Designing a nanobody against a Flavobacterium AraC family regulator

The target is an AraC family transcriptional regulator from Flavobacterium, possibly just one domain of it.

Target sequence: MFLRTEIFPRTILAGNSIKMSFADNRSFELWSGFMPKRKKLANVRRNDLFSLQTYPKGFDFSDATREFTKWAGAAVNPEAEIPEDFKSIEIPEGKYAVFLHVGSGQTAAITFGHIFNHWLPNSGFELDDRPHFEILGAKYKNNDPDSEEEIFIPIR

Starting nanobody: QVQLQESGGGLVQAGGSLRLSCAASGRTDSIVAMGWFRQAPGKEREFVATIGSFFGATYYTDSVKGRFTISRDNAKNTVYLQMNSLKPDDTAVYYCAASNDLYYRLSRPESYDYWGQGTQVTVSS

A model of the two together, with the target as the first chain:
């Protein structure tokens, strides 16, 4: 589960975003719109895809109706021209706690529950006000219990 | 393969309180949300409240906000619905539900994979 802490470099993500809540999860709509268009991104830095969340300041994680923004995208070179179909967002350089999730998307909530209800309170770290994200790399498999992805939690 | 067992239903006077419990057993490690629905005679099953595994985030239908509180005891794999200031319109069979998929709307019954048999709540005027 917990792998390491890491300083993640400043990264430009190009992709699409959607507003959603825990009670009204629009991830399928977001990814269905992004995946057919992703080939238009010519200057990607890595093959991995990013699932990213930005939470408003003072976000109440205990209220499932609170809106946040979810992104689906890929890391691009800083000088890359972003096609009109996409927007960009910066992941500022910073320290992350990195976790391995093994399993399908259905079991990801259990991994997140462990991180936020057990690991983080006992870690000596606090959440930082930066994007949260998952990296969907070579071992990621859609709807597969053997799928692997890395979860990046911003800490200070 | 999850089994859900409700308890705590009964008869109560308007203005009173009741606490429902739902104990989950079996493959509970895949459950990402648990909640309550209710069904009055001749009506469709209606969403009441849900609590997620992620942050324990809660969501309530508007008619119960401020009166009902959903909570969870992870050690017992049990969720509770504390019902205060009960009204005759709260009379229904209350069903516990559990989901192992958060990609859908939690107010929709279709988002839930497992259901209990229900417990009757009757609020007398």
């Amino acid at each position: 589960m917990f792998l390491r802490t890491e300083i993640f470099p400043r990264t430009i993500l190009a992709g699409n975003s959607i507003k959603m809540s825990f009670a009204d999860n629009r991830s399928f709509e977001l990814w269905s719109g992004f995946m057919p268009k992703r080939k238009k991104l010519a200057n990607v830095r890595r093959n991995d895809l990013f699932s990213l969340q930005t939470y408003p300041k003072g976000f109440d994680f205990s209220d499932a109706t609170r809106e946040f923004t979810k992104w689906a995208g890929a890391a691009v070179n800083p000088e890359a021209e972003i096609p009109e179909d996409f927007k960009s967002i910066e992941i500022p350089e910073g320290k992350y706690a990195v976790f391995l999730h093994v399993g399908s998307g259905q079991t990801a909530a259990i991994t997140f529950g462990h991180i936020f209800n057990h690991w983080l309170p006992n870690s000596g770290f606090e959440l930082d006000d930066r994007p949260h994200f998952e990296i969907l790399g070579a071992k990621y498999k859609n709807n597969d219990p053997d799928s692997e992805e890395e979860i990046f939690i911003p800490i200070r | 393969q999850v089994q859900l067992q409700e308890s705590g239903g009964g008869l109560v006077q308007a203005g009173g309180s009741l606490r429902l419990s739902c104990a989950a057993s079996g493959r509970t490690d895949s459950i990402v949300a648990m909640g309550w629905f209710r069904q009055a005679p001749g009506k469709e099953r209606e969403f009441v409240a849900t609590i997620g595994s992620f942050f324990g985030a809660t969501y309530y239908t508007d008619s119960v906000k401020g009166r009902f509180t959903i909570s969870r005891d992870n050690a017992k794999n049990t969720v509770y619905l504390q019902m205060n200031s009960l009204k005759p319109d709260d009379t229904a069979v209350y069903y516990c539900a559990a989901s192992n998929d958060l990609y859908y709307r939690l107010s929709r019954p279709e988002s839930y994979d497992y259901w209990g048999q229900g417990t009757q709540v009757t609020v007398s005027s």

The site includes the target's loop residues F22 to N25 and F61 to T65, along with helical residues S27, F28 and several between G105 and F116. Numbering runs sequentially along each chain, without an antibody scheme. All structures and binding changes here are computed predictions, not observations.

Problem: The binder's T58, in CDR2, pairs its backbone with target S62 and A64 and makes another hydrogen bond to the S62 backbone. What does T58G do?

Solution: Predicted affinity falls sharply, and no reliable pose emerges. Glycine probably loosens the paired strand, besides removing the hydroxyl.

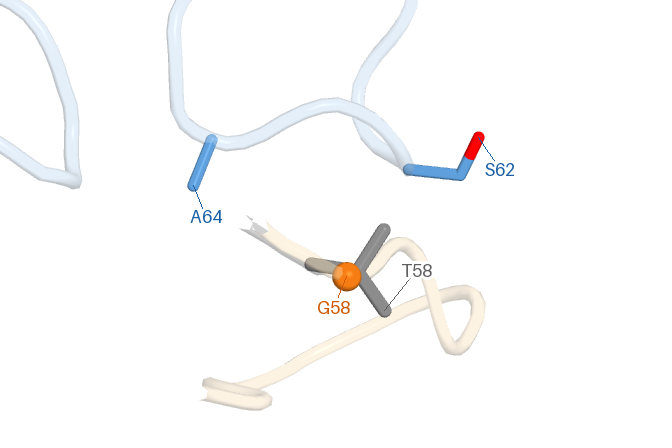
T58G is overlaid on the earlier pose, with the old side chain gray, the new residue orange, and target S62 and A64 blue. Dashes in these pictures mark polar contacts in a single prediction; the text goes by what most predictions agree on, which may be fewer bonds.

Problem: In CDR3, the binder's Y104 only grazes target A23 and N25. How does Y104Q fare?

Solution: Predicted affinity rises, and the change is carried forward. Q104 makes a backbone-to-backbone hydrogen bond with target N25, so replacing the ring may let the loop settle closer.

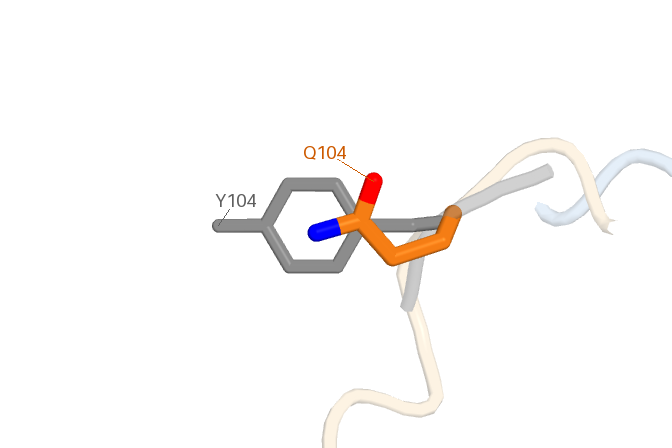
Y104Q is shown with no target residue near enough to draw.

Problem: Binder L106 rests against target A23, and their backbones share a hydrogen bond. What follows from L106V?

Solution: The design suffers a large fall in predicted affinity and cannot be placed with confidence. Valine is shorter and branches next to the backbone, which may disturb both contacts.

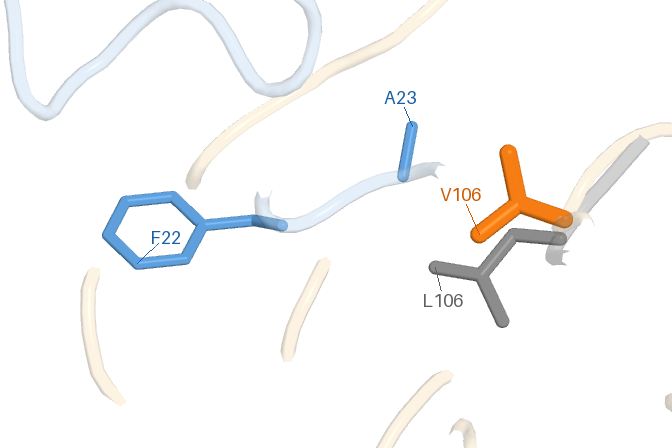
L106V is overlaid on the earlier pose beside target F22 and A23.

Problem: Binder Y59 lies against target A23 and T65, and binder L106 also meets A23. What happens with Y59T and L106F together?

Solution: Predicted affinity falls steeply, leaving the pose uncertain. Threonine may cover too little surface, or phenylalanine may crowd target A23, but their effects cannot be separated.

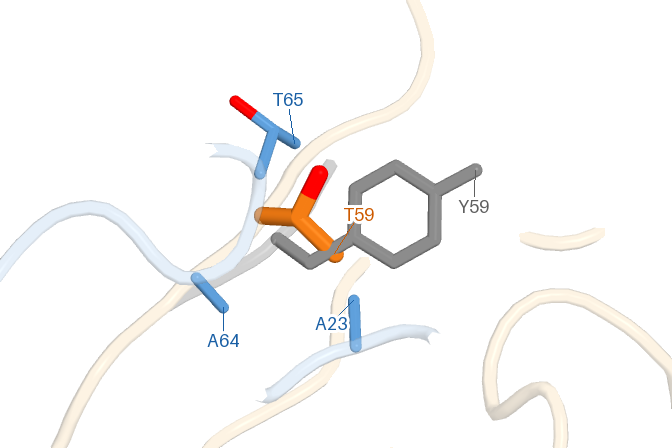
Y59T appears with target A23, A64 and T65.

Problem: The binder's A57 sits against target S62 and A64. What is the effect of A57E?

Solution: There is a large fall in predicted affinity, with no dependable pose. A long, charged side chain probably fits poorly so close to the target loop.

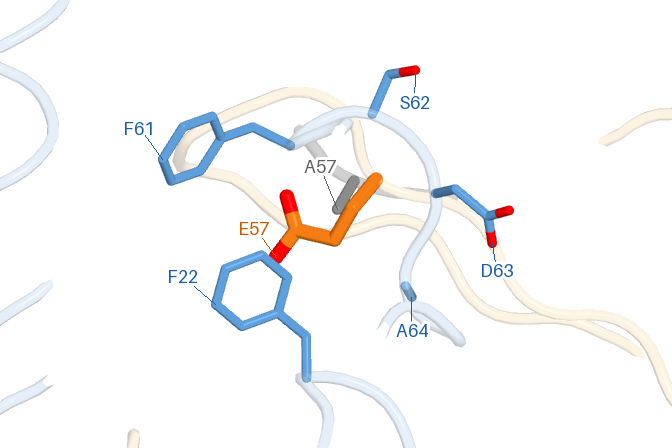
A57E is shown with target F22 and F61 to A64.

Problem: Binder F55 nestles among target F22, F61 and F116. How does F55S compare with the best design so far?

Solution: Predicted affinity falls far below it, and no convincing complex forms. Small, polar serine presumably cannot replace a ring in this aromatic cluster.

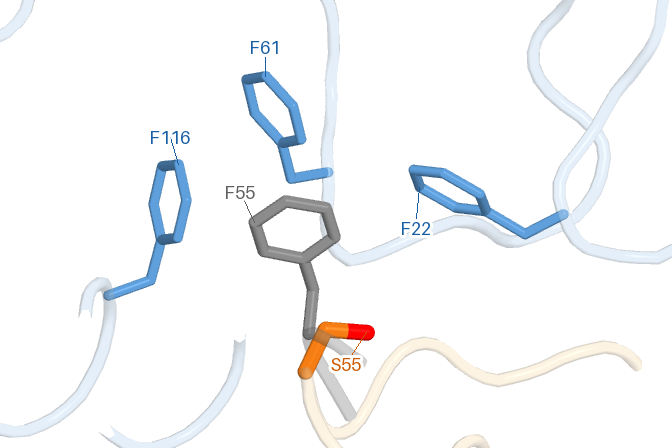
F55S is overlaid on the earlier pose among target F22, F61 and F116.

Problem: What does A57N do to the binder, where alanine contacts target S62 and A64?

Solution: Predicted affinity falls sharply, without a trustworthy pose. Since neutral asparagine fares like glutamate, size or polarity seems a likelier cause than charge alone.

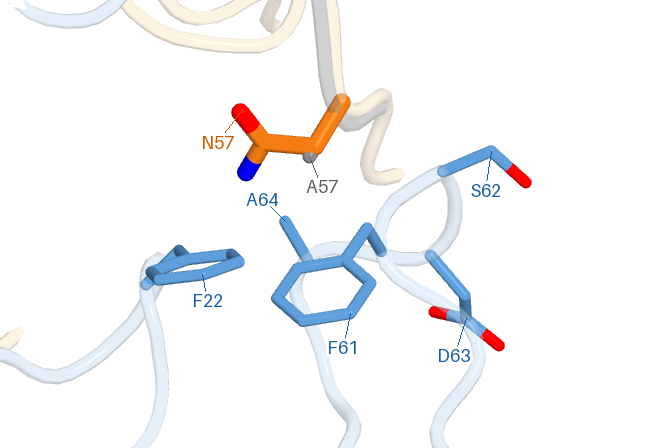
A57N is overlaid on the earlier pose near target F22 and F61 to A64.

Problem: Binder S30, in CDR1, brushes target Q106, while binder Y59 covers target A23 and T65. What comes of S30N with Y59H?

Solution: Predicted affinity rises, and both changes join Y104Q in the best design so far. N30 lightly touches target S104, Q106 and T107, H59 keeps the tyrosine's partners, and binder A57 gains contact with target F22. The smaller ring may let CDR2 sit more snugly, though neither change can be credited alone.

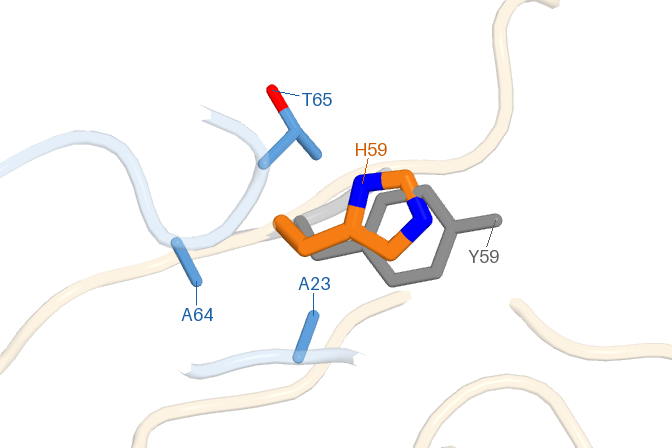
Y59H appears beside target A23, A64 and T65.

Problem: Binder D29 skims target T107 and I110, and binder F55 meets target F22, F61 and F116. What do D29E and F55Y do together?

Solution: Predicted affinity falls. Y55 keeps the aromatic partners, E29 skims only I110, and binder V32 and N100 lose their contacts with target Q106. The added hydroxyl may suit the oily cluster poorly, but D29E could also contribute.

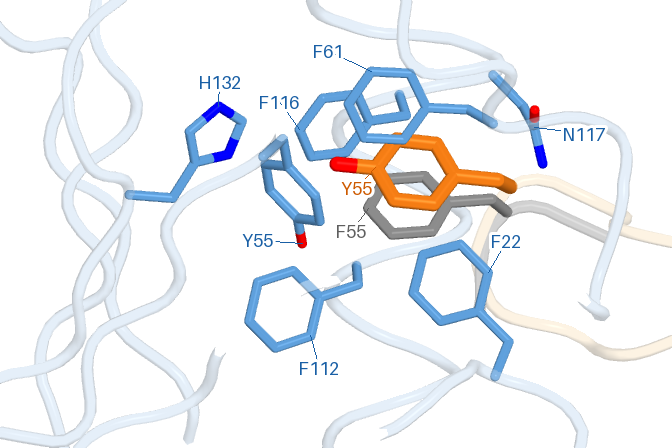
F55Y is shown with target residues including F22, F61, F112 and F116.

Problem: Binder F55 contacts three target phenylalanines, and binder H59 contacts target A23 and T65. How does F55G fare alongside the reversal H59Y?

Solution: Predicted affinity falls a long way, and the binder finds no reliable placement. Tyrosine at 59 allows a pose in earlier designs, so losing the F55 ring is the likelier cause.

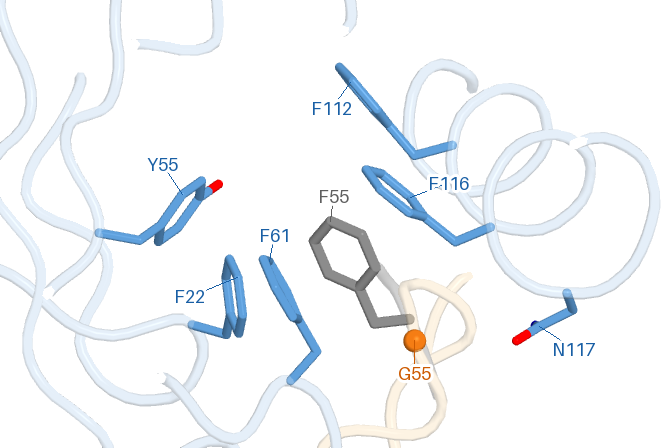
F55G appears with target F22, Y55, F61, F112, F116 and N117.

Problem: Binder R105 forms a salt bridge with target D24, next to binder L106 on target A23. What results from R105K with L106H?

Solution: The result is a steep fall in predicted affinity. K105 touches D24 without the salt bridge, and H106 keeps the backbone bond to A23 but loses the packing. Binder F54 gains target F22, while contacts with target Q106 and F28 are lost. Either change may unsettle CDR3.

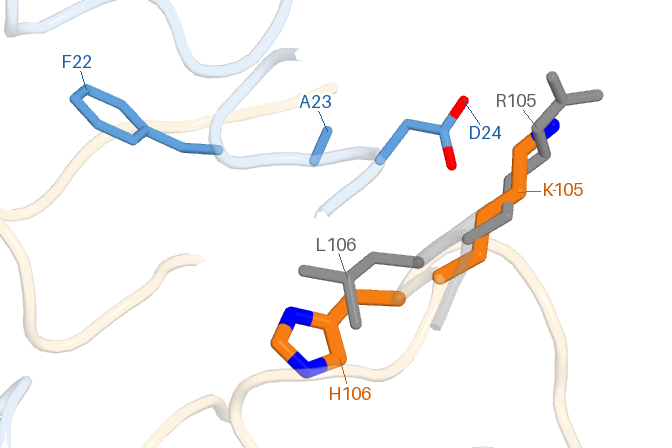
R105K and L106H are shown with target F22, A23 and D24.

Problem: Binder S53 grazes target A109 and G113, and binder H59 lies on target A23 and T65. What about S53T with H59K?

Solution: Predicted affinity falls sharply. T53 still grazes A109 and K59 keeps both partners, so the contacts do not explain a loss this large.

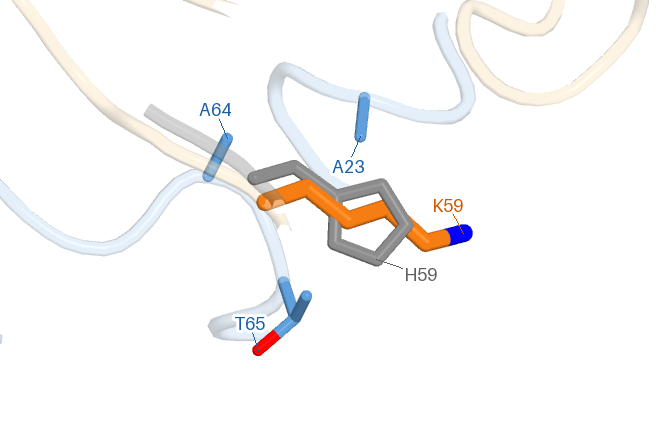
H59K appears with target A23, A64 and T65.

Problem: The binder's Y103 leans on target S27 and F28. What does Y103R bring?

Solution: It brings a large fall in predicted affinity. R103 keeps F28 and hydrogen-bonds to target N143, but leaves S27. Binder A57 also loses target F22, and binder T58 loses one bond to target S62. The new bond apparently cannot offset poorer seating.

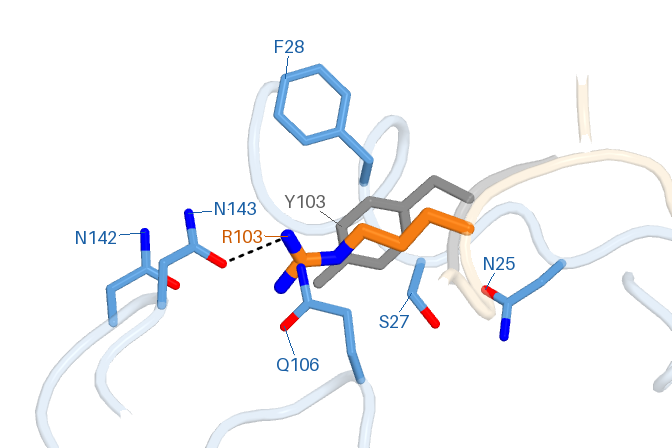
Y103R is shown with target residues including S27, F28 and N143.

Problem: Binder A57 now touches target F22 as well as S62 and A64. How does A57E fare in this setting?

Solution: Predicted affinity again falls steeply, with no credible pose. The position still seems too tight for glutamate.

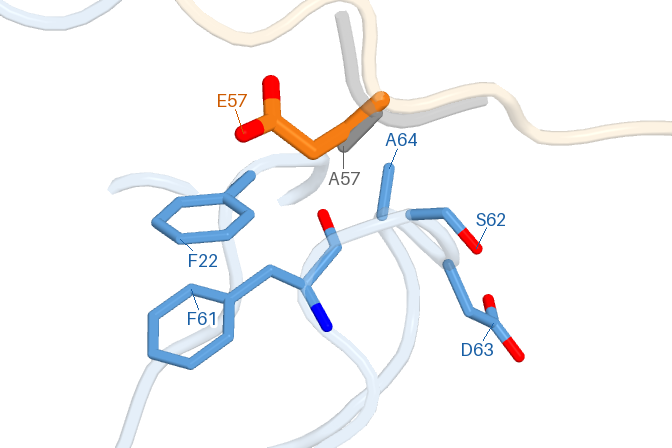
A57E is overlaid on the earlier pose near target F22 and F61 to A64.

Problem: Binder T58 hydrogen-bonds to target S62 and A64, and binder R105 pairs with target D24. What follows from T58N with R105P?

Solution: Predicted affinity falls heavily, and the pose is unresolved. Proline removes the charge and constrains the backbone, while asparagine may support the strand less well. Either could be responsible.

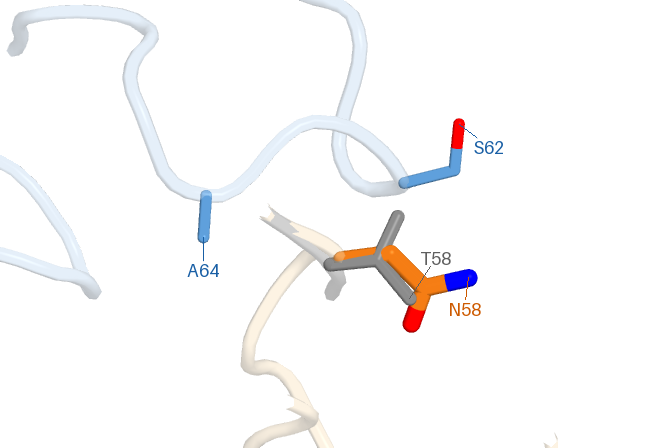
T58N is overlaid on the earlier pose beside target S62 and A64.

Problem: Binder L102 hydrogen-bonds through its backbone to target N25 and presses against target G105 and Q106. What does L102V do?

Solution: Predicted affinity falls. V102 only brushes those three residues. Binder V32 and N100 lose target Q106, and target F22 gains binder F54 but loses binder A57. Valine probably lacks the reach to hold this arrangement.

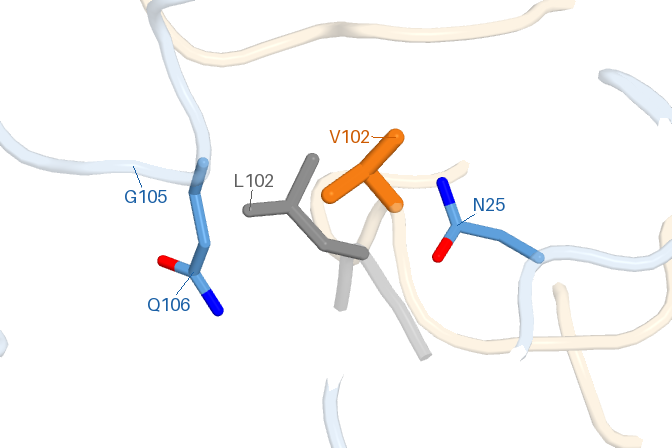
L102V appears with target N25, G105 and Q106.

The best design overall carries S30N, Y59H and Y104Q. Its predicted affinity is far above that of the start, and its modelled interface is moderately confident.

Final sequence: QVQLQESGGGLVQAGGSLRLSCAASGRTDNIVAMGWFRQAPGKEREFVATIGSFFGATHYTDSVKGRFTISRDNAKNTVYLQMNSLKPDDTAVYYCAASNDLYQRLSRPESYDYWGQGTQVTVSS

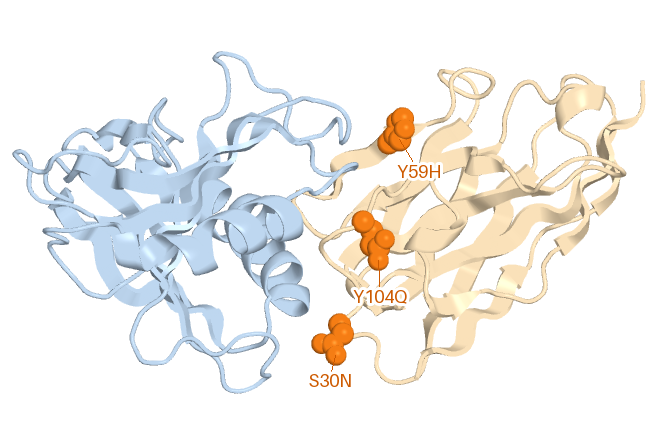
The final complex shows the target in pale blue and the binder in pale orange, with side chains changed from the start as orange spheres.

The predictions favor an interface carried by CDR2 and CDR3. In the binder's CDR2, they favor phenylalanine at 55 for the target's aromatic cluster, small alanine at 57, and threonine at 58 for pairing with the target backbone. Histidine at 59 is favored together with asparagine at 30 in CDR1.

In CDR3, they favor leucine at 102 against target G105 and Q106, tyrosine at 103 against target S27 and F28, glutamine at 104 beside target N25, and leucine at 106 on target A23. Arginine at 105 appears to suit target D24, although it is never changed alone. They argue against removing the binder's ring at 55, placing larger polar groups at 57, using glycine at 58 or arginine at 103, and shortening either leucine to valine.